# Editing a nanobody against an enoyl-CoA hydratase

The target was an enoyl-CoA hydratase from Enterococcaceae.

Target sequence: MKFLNPENRIGKTIEELSEGDSISLTETIEDNQLLLYLGLSNDANPLFIQHDFSQKTEYGRPIVPTILLMGTISSAISKHLPGAGSNIVNFSFNLIKPVYHYETLTYHFEVIQIDKMKDVVTLSVTAENFEDERVLDSVVMVRPPKLVQMIEDSQ

Starting nanobody, numbered sequentially along the chain: DVQLVESGGGSVQAGGSLRLSCAASGKTRYILRMGWFRQAPGKEREGVAAGSTSNGKTYYADSVKGRFTVSLDNAENTVYLQMNSLKPEDTALYYCAASRISNLEDANEEDFNYWGQGTQVTVSS

This is the structural model for those sequences.
Amino acid sequence: MKFLNPENRIGKTIEELSEGDSISLTETIEDNQLLLYLGLSNDANPLFIQHDFSQKTEYGRPIVPTILLMGTISSAISKHLPGAGSNIVNFSFNLIKPVYHYETLTYHFEVIQIDKMKDVVTLSVTAENFEDERVLDSVVMVRPPKLVQMIEDSQ
Amino acid sequence: DVQLVESGGGSVQAGGSLRLSCAASGKTRYILRMGWFRQAPGKEREGVAAGSTSNGKTYYADSVKGRFTVSLDNAENTVYLQMNSLKPEDTALYYCAASRISNLEDANEEDFNYWGQGTQVTVSS
């Protein structure tokens, strides 16, 4: 991955975005990501890591922390839609079904609103498992990239 | 967990045609986009053409537009590249690639997760 410089492409600016712009991606949460989350956050909730504990719960086995699913959504926004230089300013998330370790989800992102006055776009995000069941819904408000050089040149 | 096998490469005179194929096996349900990259000697690998398995969107590099056609057979998990009006500068090692991301308007190498070993295309003057 190259570092950004004036010749590298940033993500889509608000003027380059349209309602209906969309991407889909598939991702899996694997054990190494879970371990990094636990180490960084000190969130050692046994529901996420202990089979003996989880067997006694309604879930039956360890589940993926919701924050890791939100991390996948954030990463996709930063990489793809709008892309590099995007900043999430509001993140609403509903987990409809638990997600288990090594489950793969298909995520769908769509621009549903563009507010040029506030320099904010709104994304709708949904995900399904391989049984085509809805697992999560999210609405994410994002400030798209805008380079300071472009602003200074317009003065 | 996804394996890509290319076929169809070979040698051809300028102006000729070739058809490349790439079959995916394994966890193919994860694949949302398939496409082709190429690398000529001494040059960086570049995206040539790609197609979405879900929405039909396609990408073509400017250098191949109108000459190359990408198509997908979702039932067989296979992507094709029909190469017409071939030029000596099309000589390269052609790689099949697959991605877990769809709906992109270009083909950036970093977005592709799975790669074939490549098939050689040689176009003589």

All structures and outcomes here were computed, not measured in an experiment.

## The CDR3 and CDR1 loops

The first mutant, Asn103Arg/Leu104Asn, changed neighbouring CDR3 residues whose original contacts were unknown, because the starting nanobody could not be placed reliably. It scored above the start and became the current lead. Arg103 lay against target Ile23 and hydrogen-bonded to the side chain and backbone of target His80. Asn104 bonded to target Gly20 and Ser22, pairing backbones with the latter. These polar groups probably helped anchor the loop, though neither edit was tested alone.

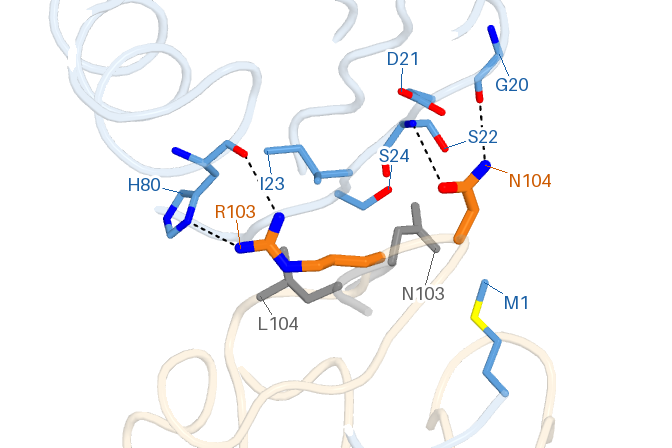
Asn103Arg/Leu104Asn near target Gly20, Ser22, Ile23 and His80, with old side chains gray, new ones orange and target residues blue. Throughout, dashed lines are the polar contacts of just the one model drawn; the description keeps to bonds found in a majority of the models.

In CDR1, Tyr30Ser removed a ring that rested on target Thr104 and hydrogen-bonded to target Thr28. The mutant was more likely to bind, by the model, and took over as the current lead. Ser30 kept only the existing backbone hydrogen bond to target Thr26. The contacts do not explain the gain, although a smaller residue may have let the loop settle more easily.

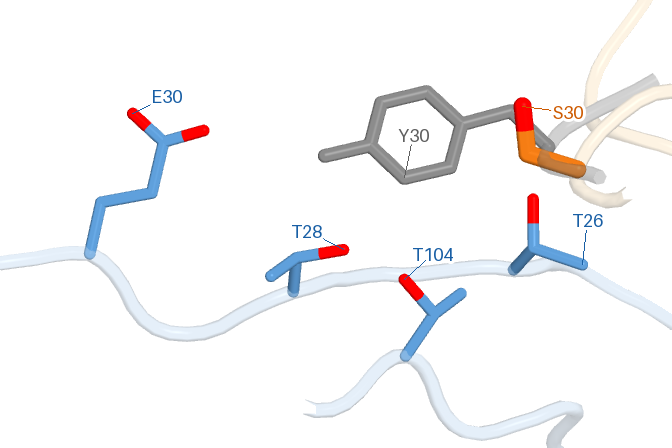
Tyr30Ser beside target Thr26, Thr28 and Thr104.

## Around target Phe3 and Gly20 to Ser22

Ala50Arg/Leu at 104, or Ala50Arg/Asn104Leu, replaced a CDR2 alanine touching target Phe3 and the asparagine bonded to target Gly20 and Ser22. This pair scored below the current lead. Arg50 found no stable partner, and Leu104 only grazed the target. The binder shifted, losing contacts with target Met1, Phe3 and the His80 backbone. Leucine's side chain cannot form hydrogen bonds, and arginine may have been too bulky, so either edit could have been responsible.

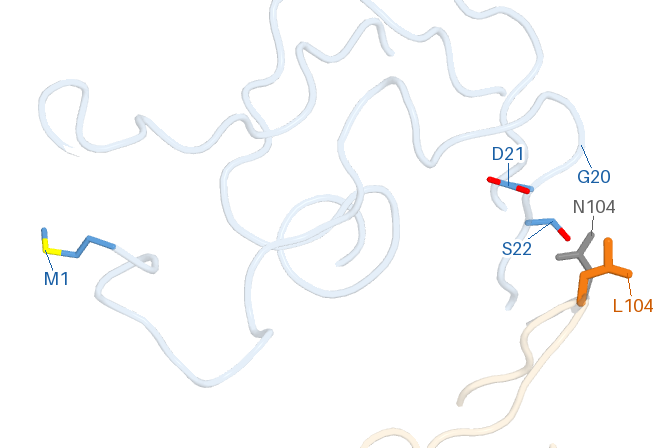
Asn104Leu near target Gly20, Asp21 and Ser22.

Glu105Asp shortened an acidic CDR3 residue that sat close to another acid, target Asp21. The result was about level with the current lead, and the edit was not kept. Asp105 remained near Asp21, so any repulsion presumably persisted.

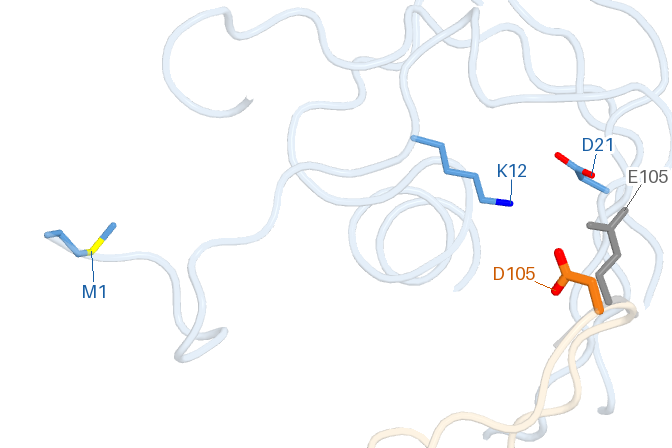
Glu105Asp with target Met1, Lys12 and Asp21.

## CDR1 and the target's N-terminal loop

Arg29Tyr/Glu110Ile changed a CDR1 residue lying against target Phe130 and a CDR3 residue lying against target Pro6. The model rated it less likely to bind than the current lead. Tyr29 touched target Thr104 instead, while Ile110 made no lasting contact. New packing elsewhere, on target His80 and Leu4, apparently did not compensate, but the cost could not be assigned to one edit.

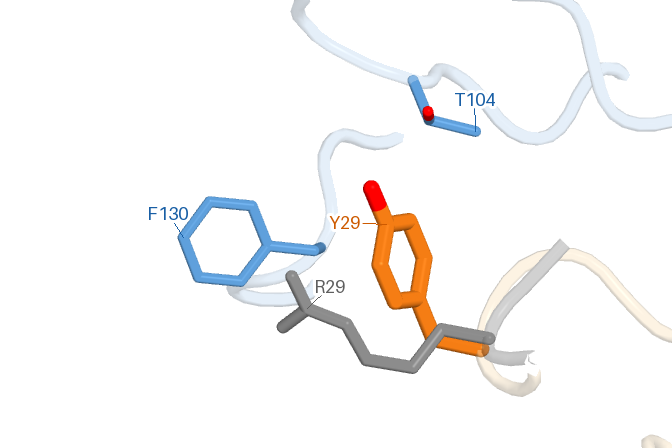
Arg29Tyr with target Thr104 and Phe130.

Leu32Asp put a charge in place of a CDR1 leucine nestled among target Ser24, Leu25, Thr26 and Thr106. It scored far below the current lead, and no reliable binding arrangement emerged. Covering this strand surface with a carboxylate probably carried a cost for shedding water that leucine avoided.

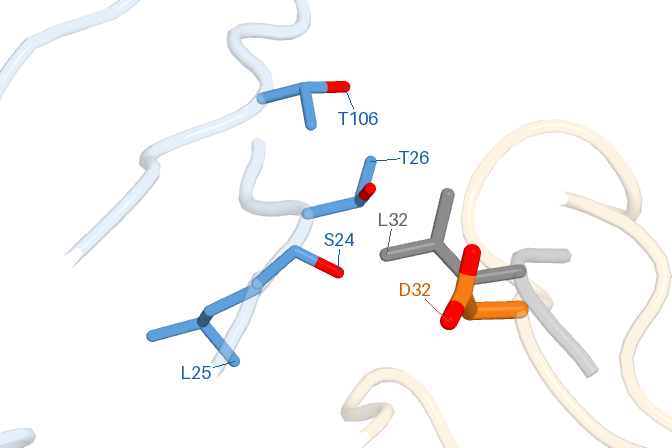
Leu32Asp with target Ser24, Leu25, Thr26 and Thr106.

Ala50Ser added a hydroxyl to the alanine touching target Phe3. Predicted binding was essentially unchanged, and the current lead kept alanine. The binder shifted, Ser50 had no steady partner, and binder Phe37 and Tyr59 left target Phe3 and Met1, respectively. Binder Arg103 also lost a bond to target His80. These particular contacts therefore seemed dispensable.

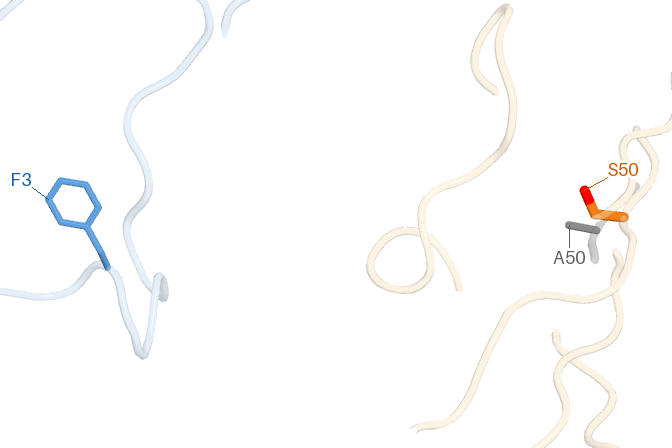
Ala50Ser beside target Phe3.

In CDR3, Asn108Asp turned an amide resting on target Pro6 into an acid. It scored about the same as the current lead and was not carried forward. Asp108 touched target Leu4, and binder Glu110 gained a salt bridge to target Arg9, while binder Asn104 lost its packing against target Ser22. The gains and losses may have cancelled.

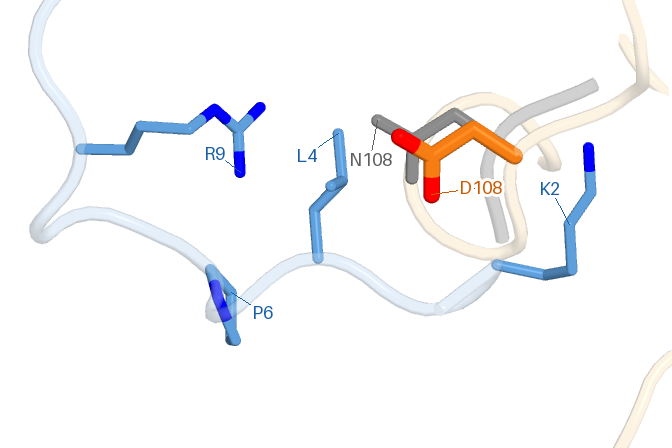
Asn108Asp among target Lys2, Leu4, Pro6 and Arg9.

Arg33Ala trimmed a CDR1 arginine that had no consistent contact with the target. The mutant scored above the current lead and replaced it, adding Ala33 to Ser30, Arg103 and Asn104. Alanine made no consistent contact either, so direct interactions do not explain the result. Removing a long, charged neighbour of binder Leu32 may have helped the loop take a suitable shape.

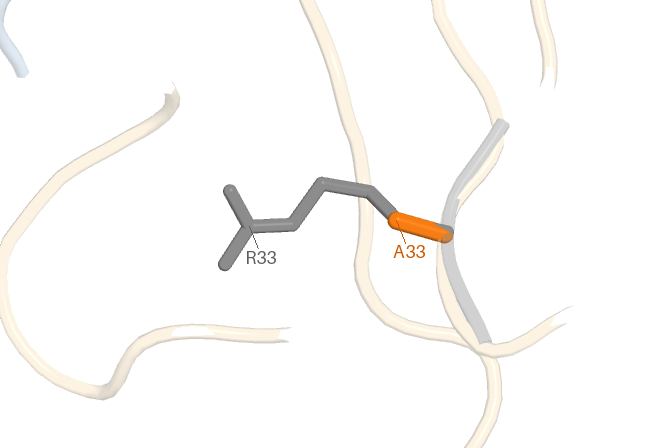
Arg33Ala, with no target residue near enough to draw.

## Along target Gly20 to Thr26

Asn104Thr/Glu110Asp altered the asparagine bonded to target Gly20 and Ser22 and the glutamate touching target Pro6. By the model, it was less likely to bind than the current lead. Thr104 had no stable contact, Asp110 only brushed Pro6, and binder Glu109 lost its backbone pairing with target Leu4. Threonine's branching or aspartate's shorter reach could each have contributed.

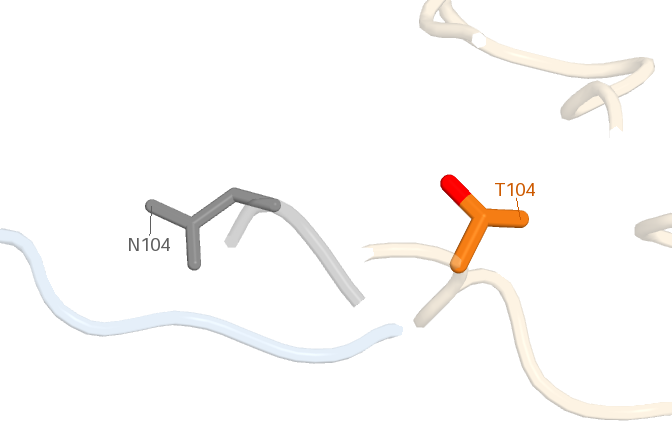
Asn104Thr, with the old binder overlaid on the new pose and no target residue near enough to draw.

Asn104Ser placed a smaller polar residue at that same contact with target Gly20 and Ser22. It roughly tied with the current lead, which retained asparagine. Ser104 kept the packing and backbone bonds at Ser22, although the Gly20 bond and the pairing of binder Glu109 with target Leu4 disappeared. This suggested that holding Ser22 was the position's main job.

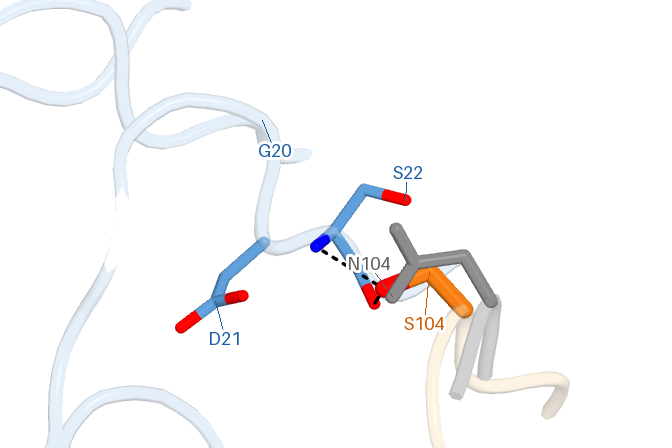
Asn104Ser beside target Gly20, Asp21 and Ser22.

Leu32Trp enlarged the side chain seated on target Ser24, Leu25, Thr26 and Thr106. Its score fell below the current lead's. Trp32 covered much of the same patch, reached target His108 and hydrogen-bonded to Thr26. However, binder Arg29 and Ser30 lost their bonds to target Phe130 and Thr26, suggesting that the large ring displaced the rest of CDR1.

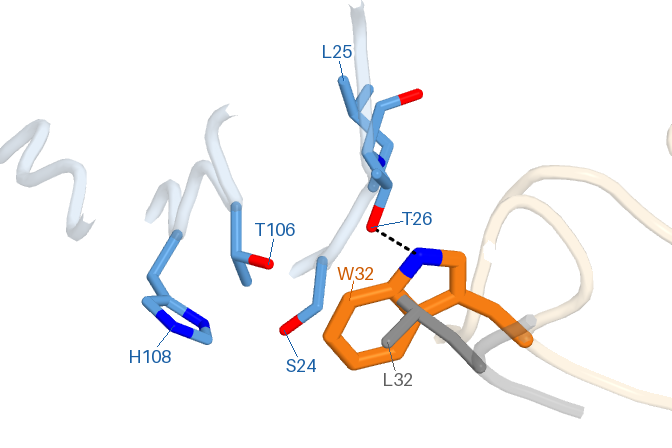
Leu32Trp with target Ser24, Leu25, Thr26, Thr106 and His108.

Arg29Leu/Arg103Met swapped two arginines for nonpolar residues. The first had touched target Phe130 and bonded to its backbone, and the second had engaged target Ile23 and His80. Binding was less likely than for the current lead, according to the model. Leu29 kept only the packing, and Met103 merely skimmed target Phe3. The binder moved, gaining bonds to target Ser24 and Lys2 but losing those from its Asn104 to target Gly20 and Ser22. Arginine's hydrogen bonding probably mattered at one or both sites.

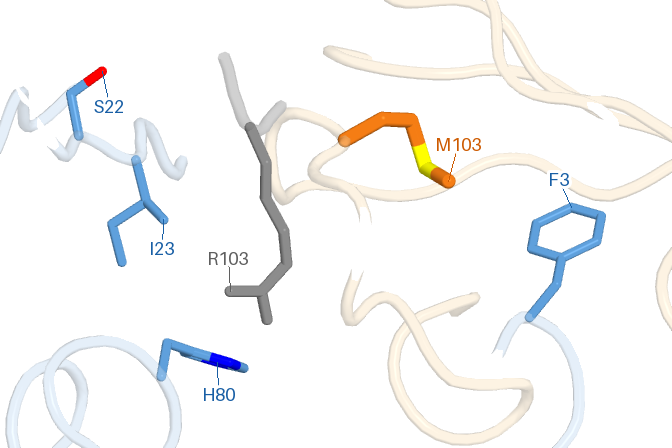
Arg103Met with target Phe3, Ser22, Ile23 and His80.

Leu32Asp was then made with Ala33 present, again replacing the leucine on target Ser24, Leu25, Thr26 and Thr106. The model found it far less likely to bind than the current lead. This time Asp32 could be placed, and it hydrogen-bonded to Ser24 and Thr26 but left Leu25 and Thr106. Binder Arg29, Ser30 and Arg100 also lost hydrogen bonds. New polar contacts were apparently a poor substitute for leucine's nonpolar fit.

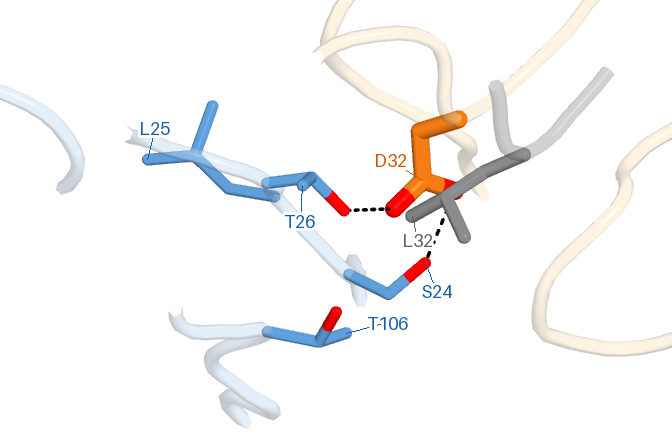
Leu32Asp against target Ser24, Leu25, Thr26 and Thr106.

## Beside target Ile23 and His80

Ile101Gln made a CDR3 side chain resting on target His80 longer and polar. It scored below the current lead. Gln101 touched target Ile23, Leu25 and His80 and hydrogen-bonded to the histidine, while binder Glu109 lost its pairing with target Leu4. Asn104Ser had tolerated that same loss, so the contacts give no clear explanation, though partly burying an amide may have been costly.

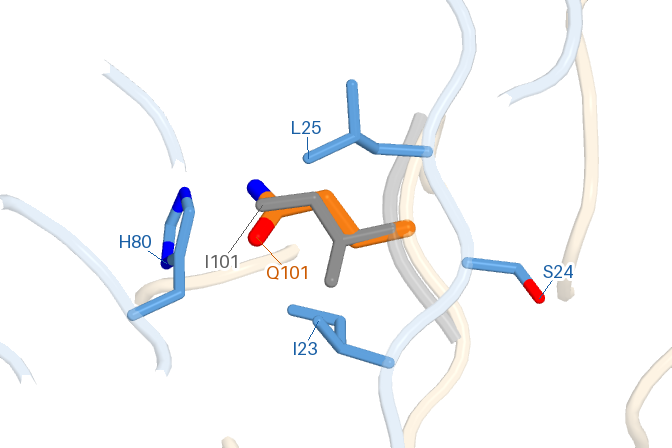
Ile101Gln among target Ile23, Leu25 and His80.

Ile101Thr/Arg103Tyr changed both residues contacting target His80, including the arginine lying on target Ile23. The pair scored far below the current lead. Thr101 touched Ile23, Tyr103 found no steady partner, and neither held His80. The binder shifted, making new bonds to target Thr104 and Ser24 while its own Asn104 lost bonds to target Gly20 and Ser22. Releasing His80 may have unseated CDR3, though the edits' shares remained unknown.

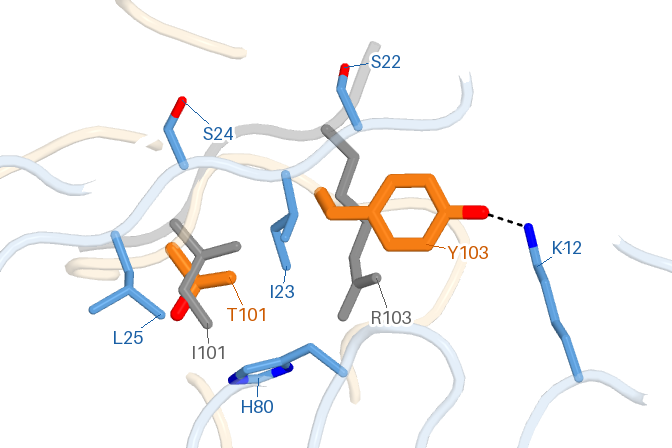
Ile101Thr/Arg103Tyr near target Ser22, Ile23, Ser24 and His80.

Ile101Tyr introduced an aromatic ring where isoleucine met target His80. This mutant was predicted to be less likely to bind than the current lead. Tyr101 touched target Ile23 and His80, but binder Arg103 lost a bond to His80 and binder Glu109 lost its pairing with target Leu4. The ring may have crowded a site better suited to a compact, nonpolar residue.

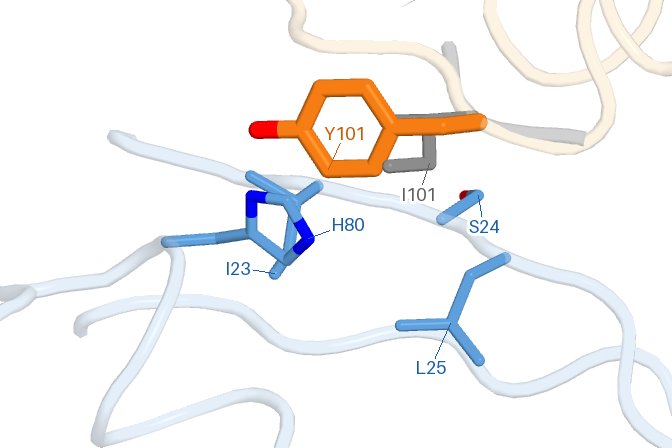
Ile101Tyr with target Ile23, Leu25 and His80.

## The whole interface

The best design was Tyr30Ser/Arg33Ala/Asn103Arg/Leu104Asn. It scored far above the start, and its interface was predicted with moderate confidence.

Final sequence: DVQLVESGGGSVQAGGSLRLSCAASGKTRSILAMGWFRQAPGKEREGVAAGSTSNGKTYYADSVKGRFTVSLDNAENTVYLQMNSLKPEDTALYYCAASRISRNEDANEEDFNYWGQGTQVTVSS

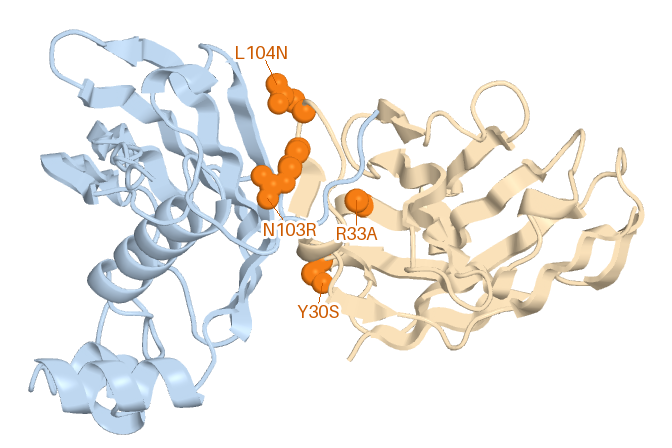
The final complex, with the target pale blue, the binder pale orange and side chains that differ from the start as orange spheres.

The predictions favor a binder whose CDR3 runs along the target strand, with binder positions 100, 102 and 104 pairing backbones with target Thr26, Ser24 and Ser22. Position 104 suited a small polar residue, asparagine or serine. Around target Ile23 and His80, the preferred combination was a compact, nonpolar Ile101 and a long, hydrogen-bonding Arg103, although position 103 was never changed alone.

In CDR1, the predictions favor a medium-sized hydrophobic Leu32, small residues at 30 and 33 and, less certainly, Arg29 against target Phe130. They argue most strongly against aspartate at 32, and also against tryptophan there, glutamine or tyrosine at 101, and edits that pull CDR3 away from target Ser22 and His80.